A minibinder for a halobacterial TrmB domain, one mutation at a time

A lone lysine stood out on the target's binding site, its long, positively charged side chain set among the leucines and small polar residues of a helical surface. The target was the TrmB N-terminal domain-containing protein, a transcription regulator from Halobacteria, and the binder was a 90-residue helical design. Nothing was measured in a lab; every structure and every outcome came from computation.

Target sequence: MELTHDTAHPAGLPSELDSAQAKLVYFYLEASEGATATDLHQSLGLPKLAILSVLNSLASQGLVEQTDATYVATDSTRRNN

Starting binder sequence: SNLIQFFADKIEKFHKLIEENRKHPSPDALDHFEEIEKVVKQLEEVIKKEKDPSKLEIYREFLEAVEEAREMMEEILEGAAKEAAKKSNN

The two are predicted to dock like this:
Amino acid sequence: MELTHDTAHPAGLPSELDSAQAKLVYFYLEASEGATATDLHQSLGLPKLAILSVLNSLASQGLVEQTDATYVATDSTRRNN
Amino acid sequence: SNLIQFFADKIEKFHKLIEENRKHPSPDALDHFEEIEKVVKQLEEVIKKEKDPSKLEIYREFLEAVEEAREMMEEILEGAAKEAAKKSNN
């Protein structure tokens, strides 16, 4: 039996989240209701370089907001058409 | 602030450069390393002058990320040098 750490993200994710790293960071922020880059590094095991790069990309797409050092996923109701 | 966004953009650029250079090392890799070094120095100077604790927290996180980029680019350059040495011994 193969041991897999399946982090599949079903169809509820915004279509702008094409990379696996972007999906992991966004999903974690949504579930945790906010995190710092250190929190994300410790929880996801990604380097801070990758985390901060993804956070900047998500912020430019309006999917993440930053207050001081804390990042929060944008409320999905605020992203409605 | 504009300065936080400037460094955030640099971090994203360096991450993408490192991903590309792992796959296909660029002849410009040394120039990229020098740019990373410059941003490390810029962040160190900003941290020395900044008095706002919340901005300092952000800049320190950014410095850690750019230091990671420097290390990763060094590994890429070391790998390229080892490959060149193997070919010259052939």

The binder's helix 1 lay along the target helix running from Leu49 to Ser57. Its helix 3 passed the lysine, Lys48, and reached the target loop holding Asp68 and Ala69. Each candidate was one binder mutation made on the best design so far and compared with it.

The first candidate was M72Y, in helix 3, where methionine rested against the target's Pro47. Following this mutation, the modelled complex was less stable. The tyrosine touched Leu49 instead of Pro47, perhaps because a rigid ring could not follow the surface as a flexible methionine had.

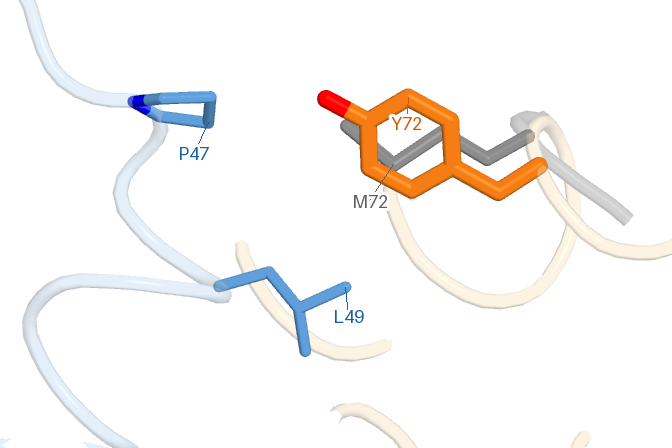
M72Y beside the target's Pro47 and Leu49, with the old side chain gray, the new one orange and target residues blue. Dashes in these pictures mark polar contacts in a single prediction; some don't hold up in repeat predictions, and the text doesn't count them.

E12H changed a helix 1 glutamate that lay against the target's Ser53 and Ser57 and hydrogen-bonded to Asn56. In the prediction, it underperformed the best design so far. Histidine formed hydrogen bonds with Ser53, including its backbone, but these apparently did not make up for losing Asn56 and Ser57.

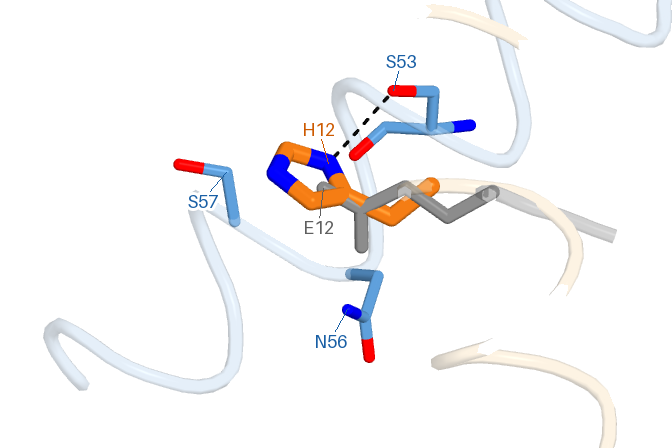
E12H with the target's Ser53, Asn56 and Ser57.

E12P replaced the same glutamate, the partner of Asn56 and both serines, with proline. It greatly weakened predicted binding, and no reliable bound arrangement emerged. Proline lacks the backbone amide hydrogen that a helix depends on, so it may have distorted helix 1 as well as removing a polar side chain.

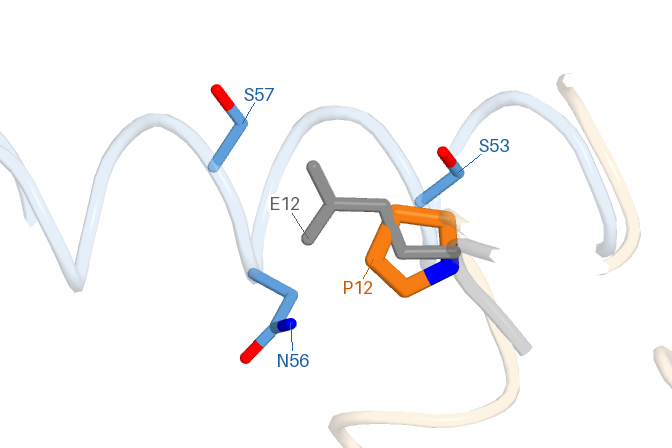
E12P laid onto the earlier design's pose, with the target's Ser53, Asn56 and Ser57.

A69V altered the binder's own Ala69, which sat against the target's Leu49. With valine introduced, the expected binding was much looser, and the binder could not be placed with confidence. The space may have been too tight for a branched side chain, and valine also suits helices less well than alanine.

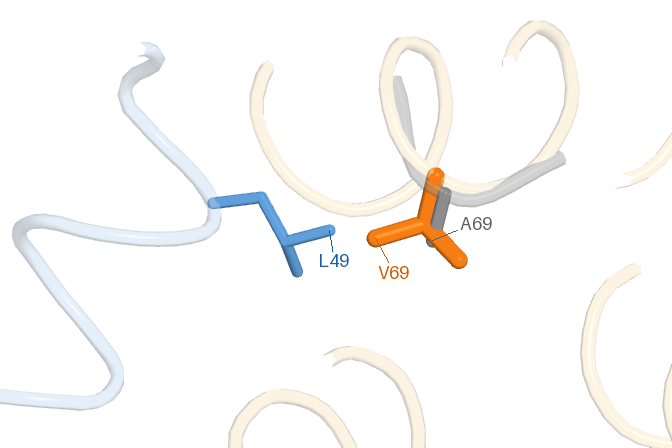
A69V laid onto the earlier design's pose, with the target's Leu49.

D9N swapped a helix 1 aspartate, hydrogen-bonded to the target's Asn56, for its neutral amide. The binder was predicted to bind about as strongly as before. Asparagine kept the hydrogen bond, suggesting that the negative charge was dispensable here. With no clear gain, Asp9 stayed.

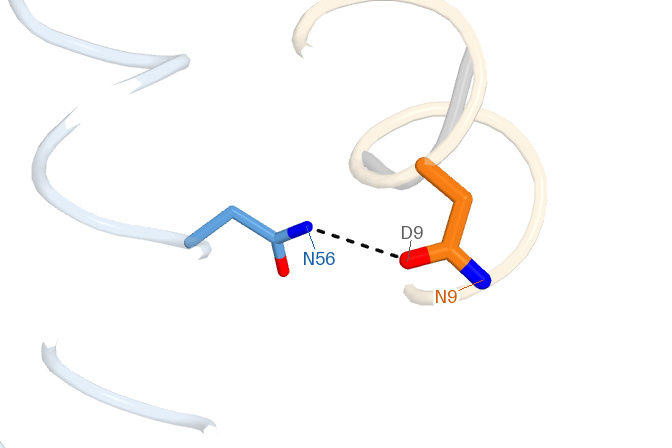
D9N with the target's Asn56.

I58V trimmed one carbon from a helix 3 isoleucine that leaned on the target's Asp68 and Ala69. The predicted call was enhanced binding, and this became the best design so far. Valine touched the same residues, so the contacts did not explain the gain; a shorter side chain may simply have sat more comfortably against the loop.

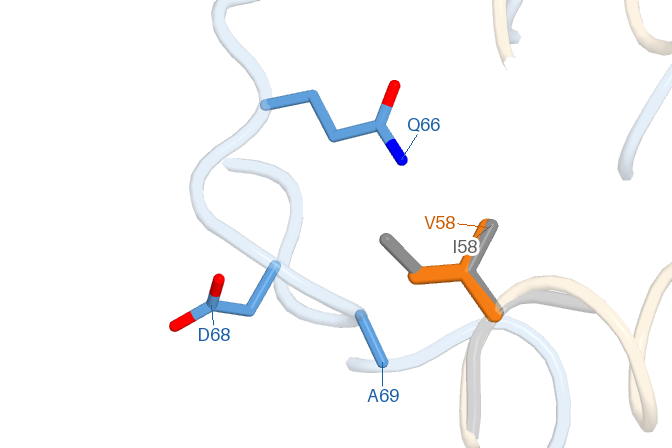
I58V with the target's Gln66, Asp68 and Ala69.

Next, with Val58 in place, I11A shortened the helix 1 isoleucine that met the target's Leu52. The computed complex was far less stable. Alanine only grazed Leu49, Leu52 and Ser53, and contact gained between the binder's Ala65 and Leu49 did not compensate. Covering a leucine shields its nonpolar surface from water, and a single methyl group was probably too small for the job.

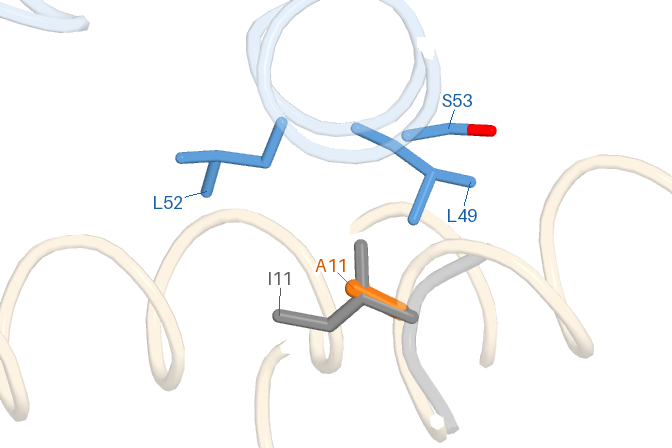
I11A with the target's Leu49, Leu52 and Ser53.

E68M replaced a helix 3 glutamate that lay along the target's Lys48 and hydrogen-bonded to the backbone of Lys48 and Leu49. The prediction put it behind the best design so far. Methionine settled against Pro47 and Leu49 without those bonds. Elsewhere, the binder's Ser54 gained a hydrogen bond to the target's Asp68, but Glu61 lost its salt bridge to Lys48, and Ala65 traded Lys48 for Leu49. Backbone amides at the start of a helix lack their usual partners, and the glutamate had probably been capping them.

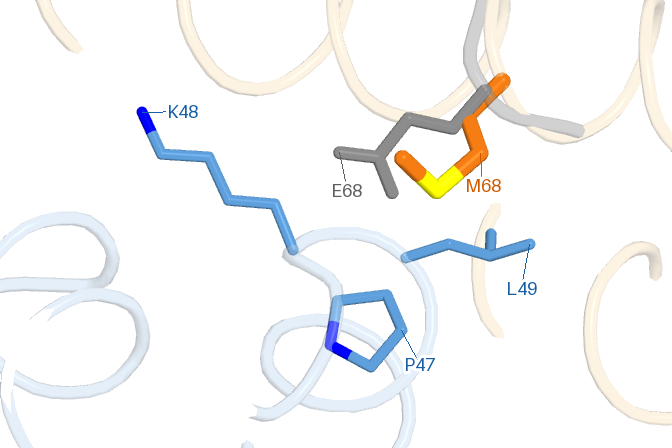
E68M with the target's Pro47, Lys48 and Leu49.

F62I removed the helix 3 aromatic ring that pressed on the target's Leu52. This sharply weakened modelled binding. Isoleucine scarcely reached Leu52, although the binder's Ile11 picked up contacts with Leu49 and Ser53. Being hydrophobic was apparently not enough; the position seemed to need the ring's reach and breadth.

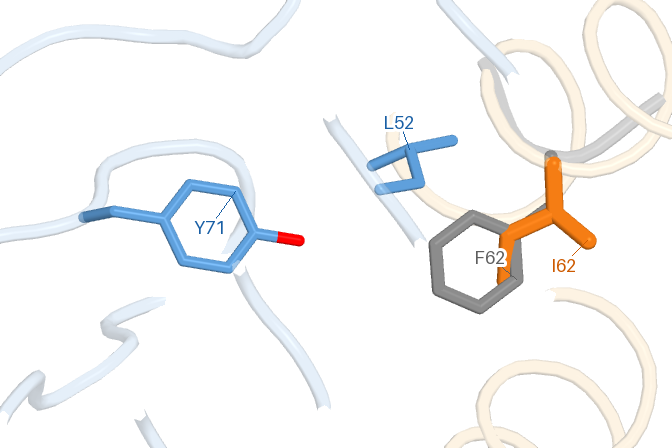
F62I with the target's Leu52 and Tyr71.

A65L enlarged a helix 3 alanine lying against the target's Lys48. Once leucine was introduced, predicted binding was far looser, with no dependable placement of the binder. That left no contacts to read, but the likeliest explanation was crowding where helix 3 ran close to the target.

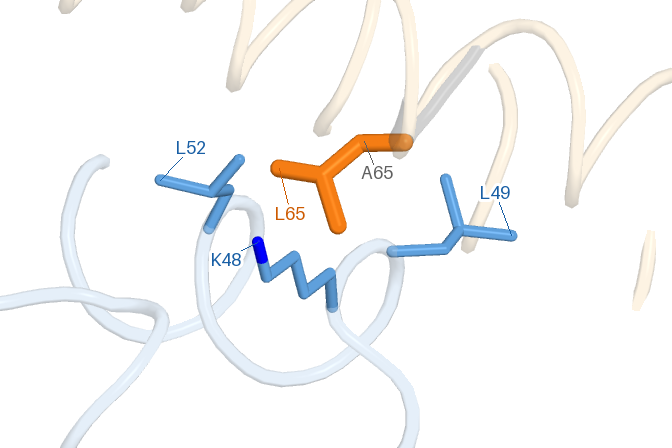
A65L laid onto the earlier design's pose, with the target's Lys48, Leu49 and Leu52.

A65G took away the methyl group with which that alanine touched Lys48. The binder was expected to hold the target about as strongly as before. Glycine merely brushed Leu49 and Leu52. Taken with the leucine result, this suggested that staying small mattered more than making contact. Alanine was kept.

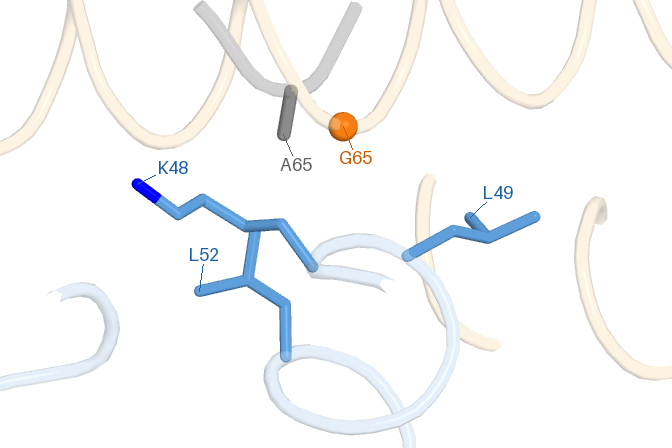
A65G with the target's Lys48, Leu49 and Leu52.

E61D shortened a helix 3 glutamate that hydrogen-bonded to the target's Thr38 and formed a salt bridge with Lys48. The computed verdict was enhanced binding, and the candidate, carrying Val58 and Asp61, became the best design so far. Aspartate gave up Thr38 but kept the salt bridge, while the binder's Ala65 and Met72 gained contact with Leu49. The shorter acid may have let helix 3 settle more snugly while still pairing with the lysine.

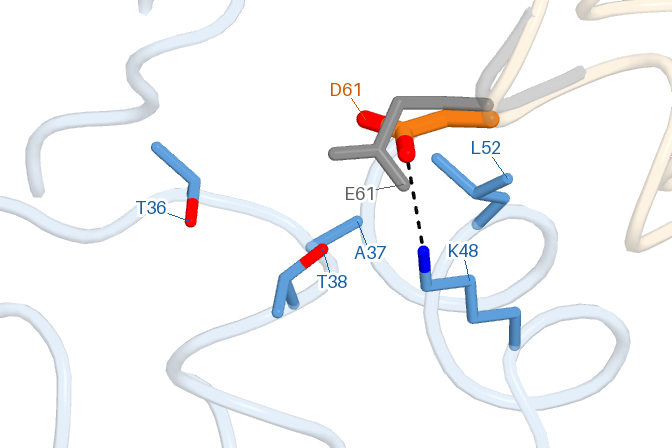
E61D with the target's Thr36, Ala37, Thr38, Lys48 and Leu52.

H15L changed a helix 1 histidine that touched the target's Leu49, Ala50 and Ser53 and hydrogen-bonded to that serine. Following this mutation, the predicted complex was less stable. Leucine still met Leu49 and Ser53 but lost Ala50 and the hydrogen bond, though a backbone hydrogen bond appeared between the binder's Ile11 and Ser53. Histidine probably suited this mixed patch because its ring could both cover surface and bond to a hydroxyl.

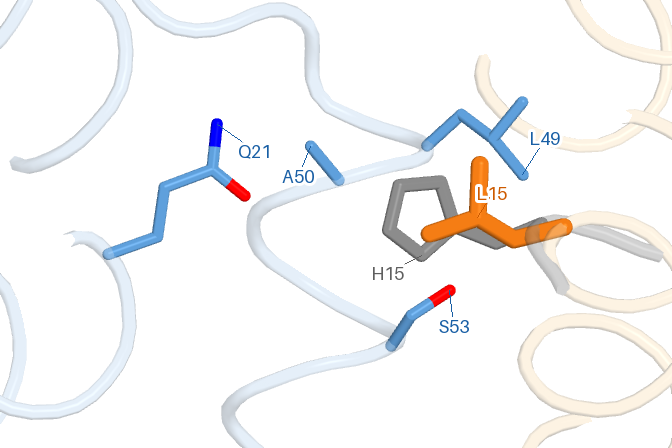
H15L with the target's Gln21, Leu49, Ala50 and Ser53.

E12L put a nonpolar side chain in place of the glutamate that bonded to the target's Asn56 and touched Ser53 and Ser57. In the modelling, it fell far short of the best design so far. Leucine retained only the contact with Ser53, and it had nothing to offer the hydroxyl and amide groups of this polar patch, which probably accounted for the drop.

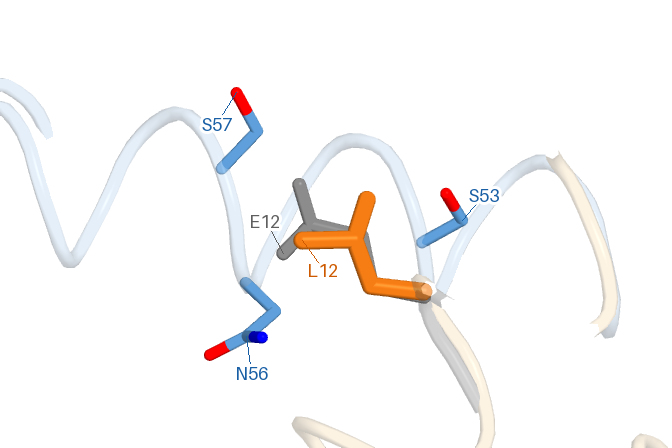
E12L with the target's Ser53, Asn56 and Ser57.

D61L replaced the aspartate paired with the target's Lys48 by an uncharged residue of similar shape. It severely weakened predicted binding. Leucine touched the lysine but could form no salt bridge, and the binder also lost the packing of Glu64 on Lys48 and of Met72 on Leu49. Since both acids had formed that bridge, negative charge looked like the main requirement here, with length a refinement.

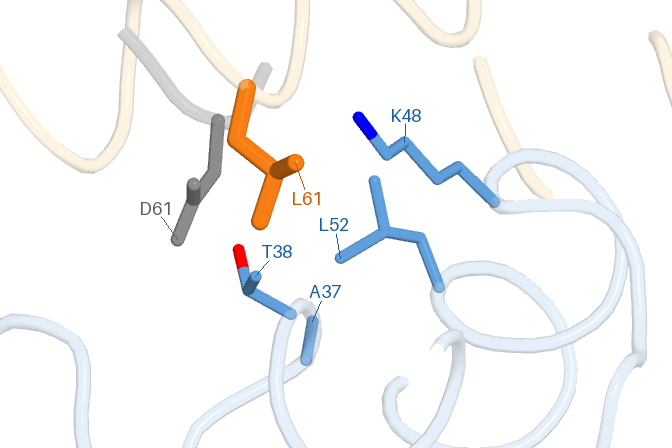
D61L with the target's Ala37, Thr38, Lys48 and Leu52.

V58Y placed a large aromatic residue where valine met the target's Asp68 and Ala69. With tyrosine there, the computed binding was much looser. The new side chain kept both contacts, added Gln66 and hydrogen-bonded to the backbone of the target's Ala69, so lost contacts were not the explanation. Valine had done better than isoleucine and tyrosine far worse than valine, which suggested that bulk was costly beside this loop.

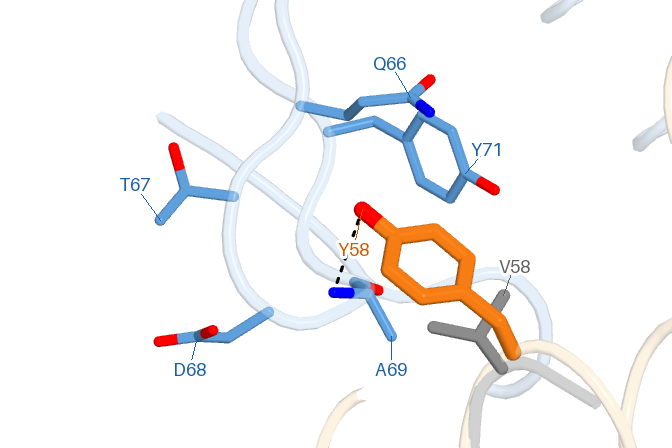
V58Y with the target's Gln66, Thr67, Asp68, Ala69 and Tyr71.

E12K reversed the charge of the glutamate facing the target's Ser53, Asn56 and Ser57. The binder was predicted to bind much more weakly. Lysine touched Ser53 and hydrogen-bonded to Ser57, and the binder's Glu68 gained contact with Pro47, but the bond to Asn56 was gone. No replacement for Glu12 had shown that bond, which suggested that other polar contacts were a poor substitute for it.

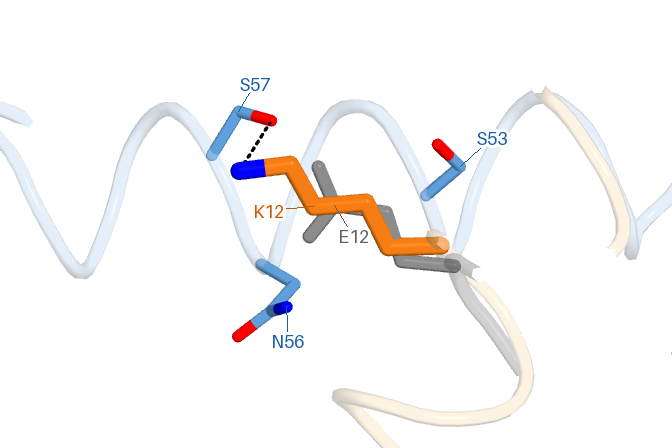
E12K with the target's Ser53, Asn56 and Ser57.

E57W exchanged a helix 3 glutamate touching the target's Ala69 for tryptophan. The predicted call was greatly reduced binding. Tryptophan kept that contact and added Thr36, so the contacts did not account for the loss. A large hydrophobic ring may have been poorly accommodated between the target's loops.

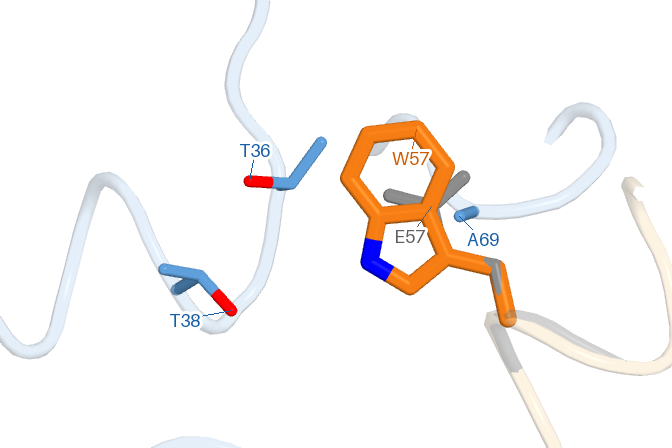
E57W with the old binder laid onto the new pose, showing the target's Thr36, Thr38 and Ala69.

The best design overall carried I58V and E61D, each of which removed a single carbon from helix 3. It was predicted to bind far better than the starting design, and its interface was modelled with confidence.

Final binder sequence: SNLIQFFADKIEKFHKLIEENRKHPSPDALDHFEEIEKVVKQLEEVIKKEKDPSKLEVYRDFLEAVEEAREMMEEILEGAAKEAAKKSNN

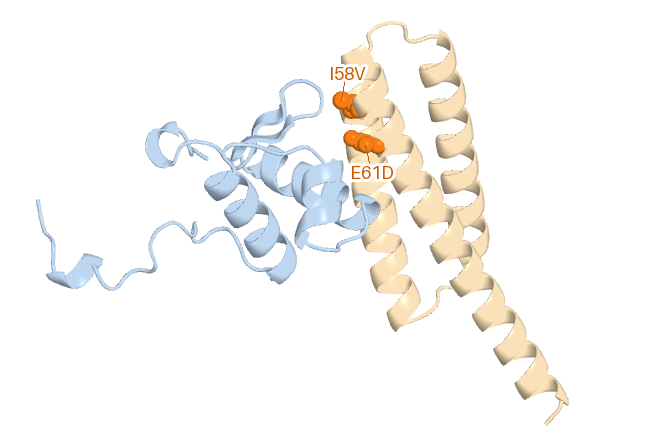
The whole final complex, with the target pale blue, the binder pale orange and the side chains changed by I58V and E61D as orange spheres.

Taken together, the predictions favored a hydrophobic center flanked by well-placed polar groups. The target's Leu52 was best covered by substantial nonpolar side chains, the binder's Ile11 and Phe62, and shrinking either was very costly. Around the target's Lys48 they favored acids: one at binder position 61, preferably aspartate, and a glutamate at 68 to bond with the backbone of Lys48 and Leu49. The binder's Glu64 also paired with the lysine but was never varied.

Along the target's Ser53, Asn56 and Ser57, the predictions favored glutamate at binder position 12 over every alternative tried, histidine at 15, and a hydrogen-bonding residue at 9, where aspartate and asparagine served about equally. Elsewhere they favored compact or flexible side chains: valine at 58, alanine or glycine at 65, alanine at 69 and methionine at 72. The changes to avoid were added bulk at binder positions 57, 58, 65, 69 and 72, proline at 12, and nonpolar replacements for the polar residues at 12, 15, 61 and 68.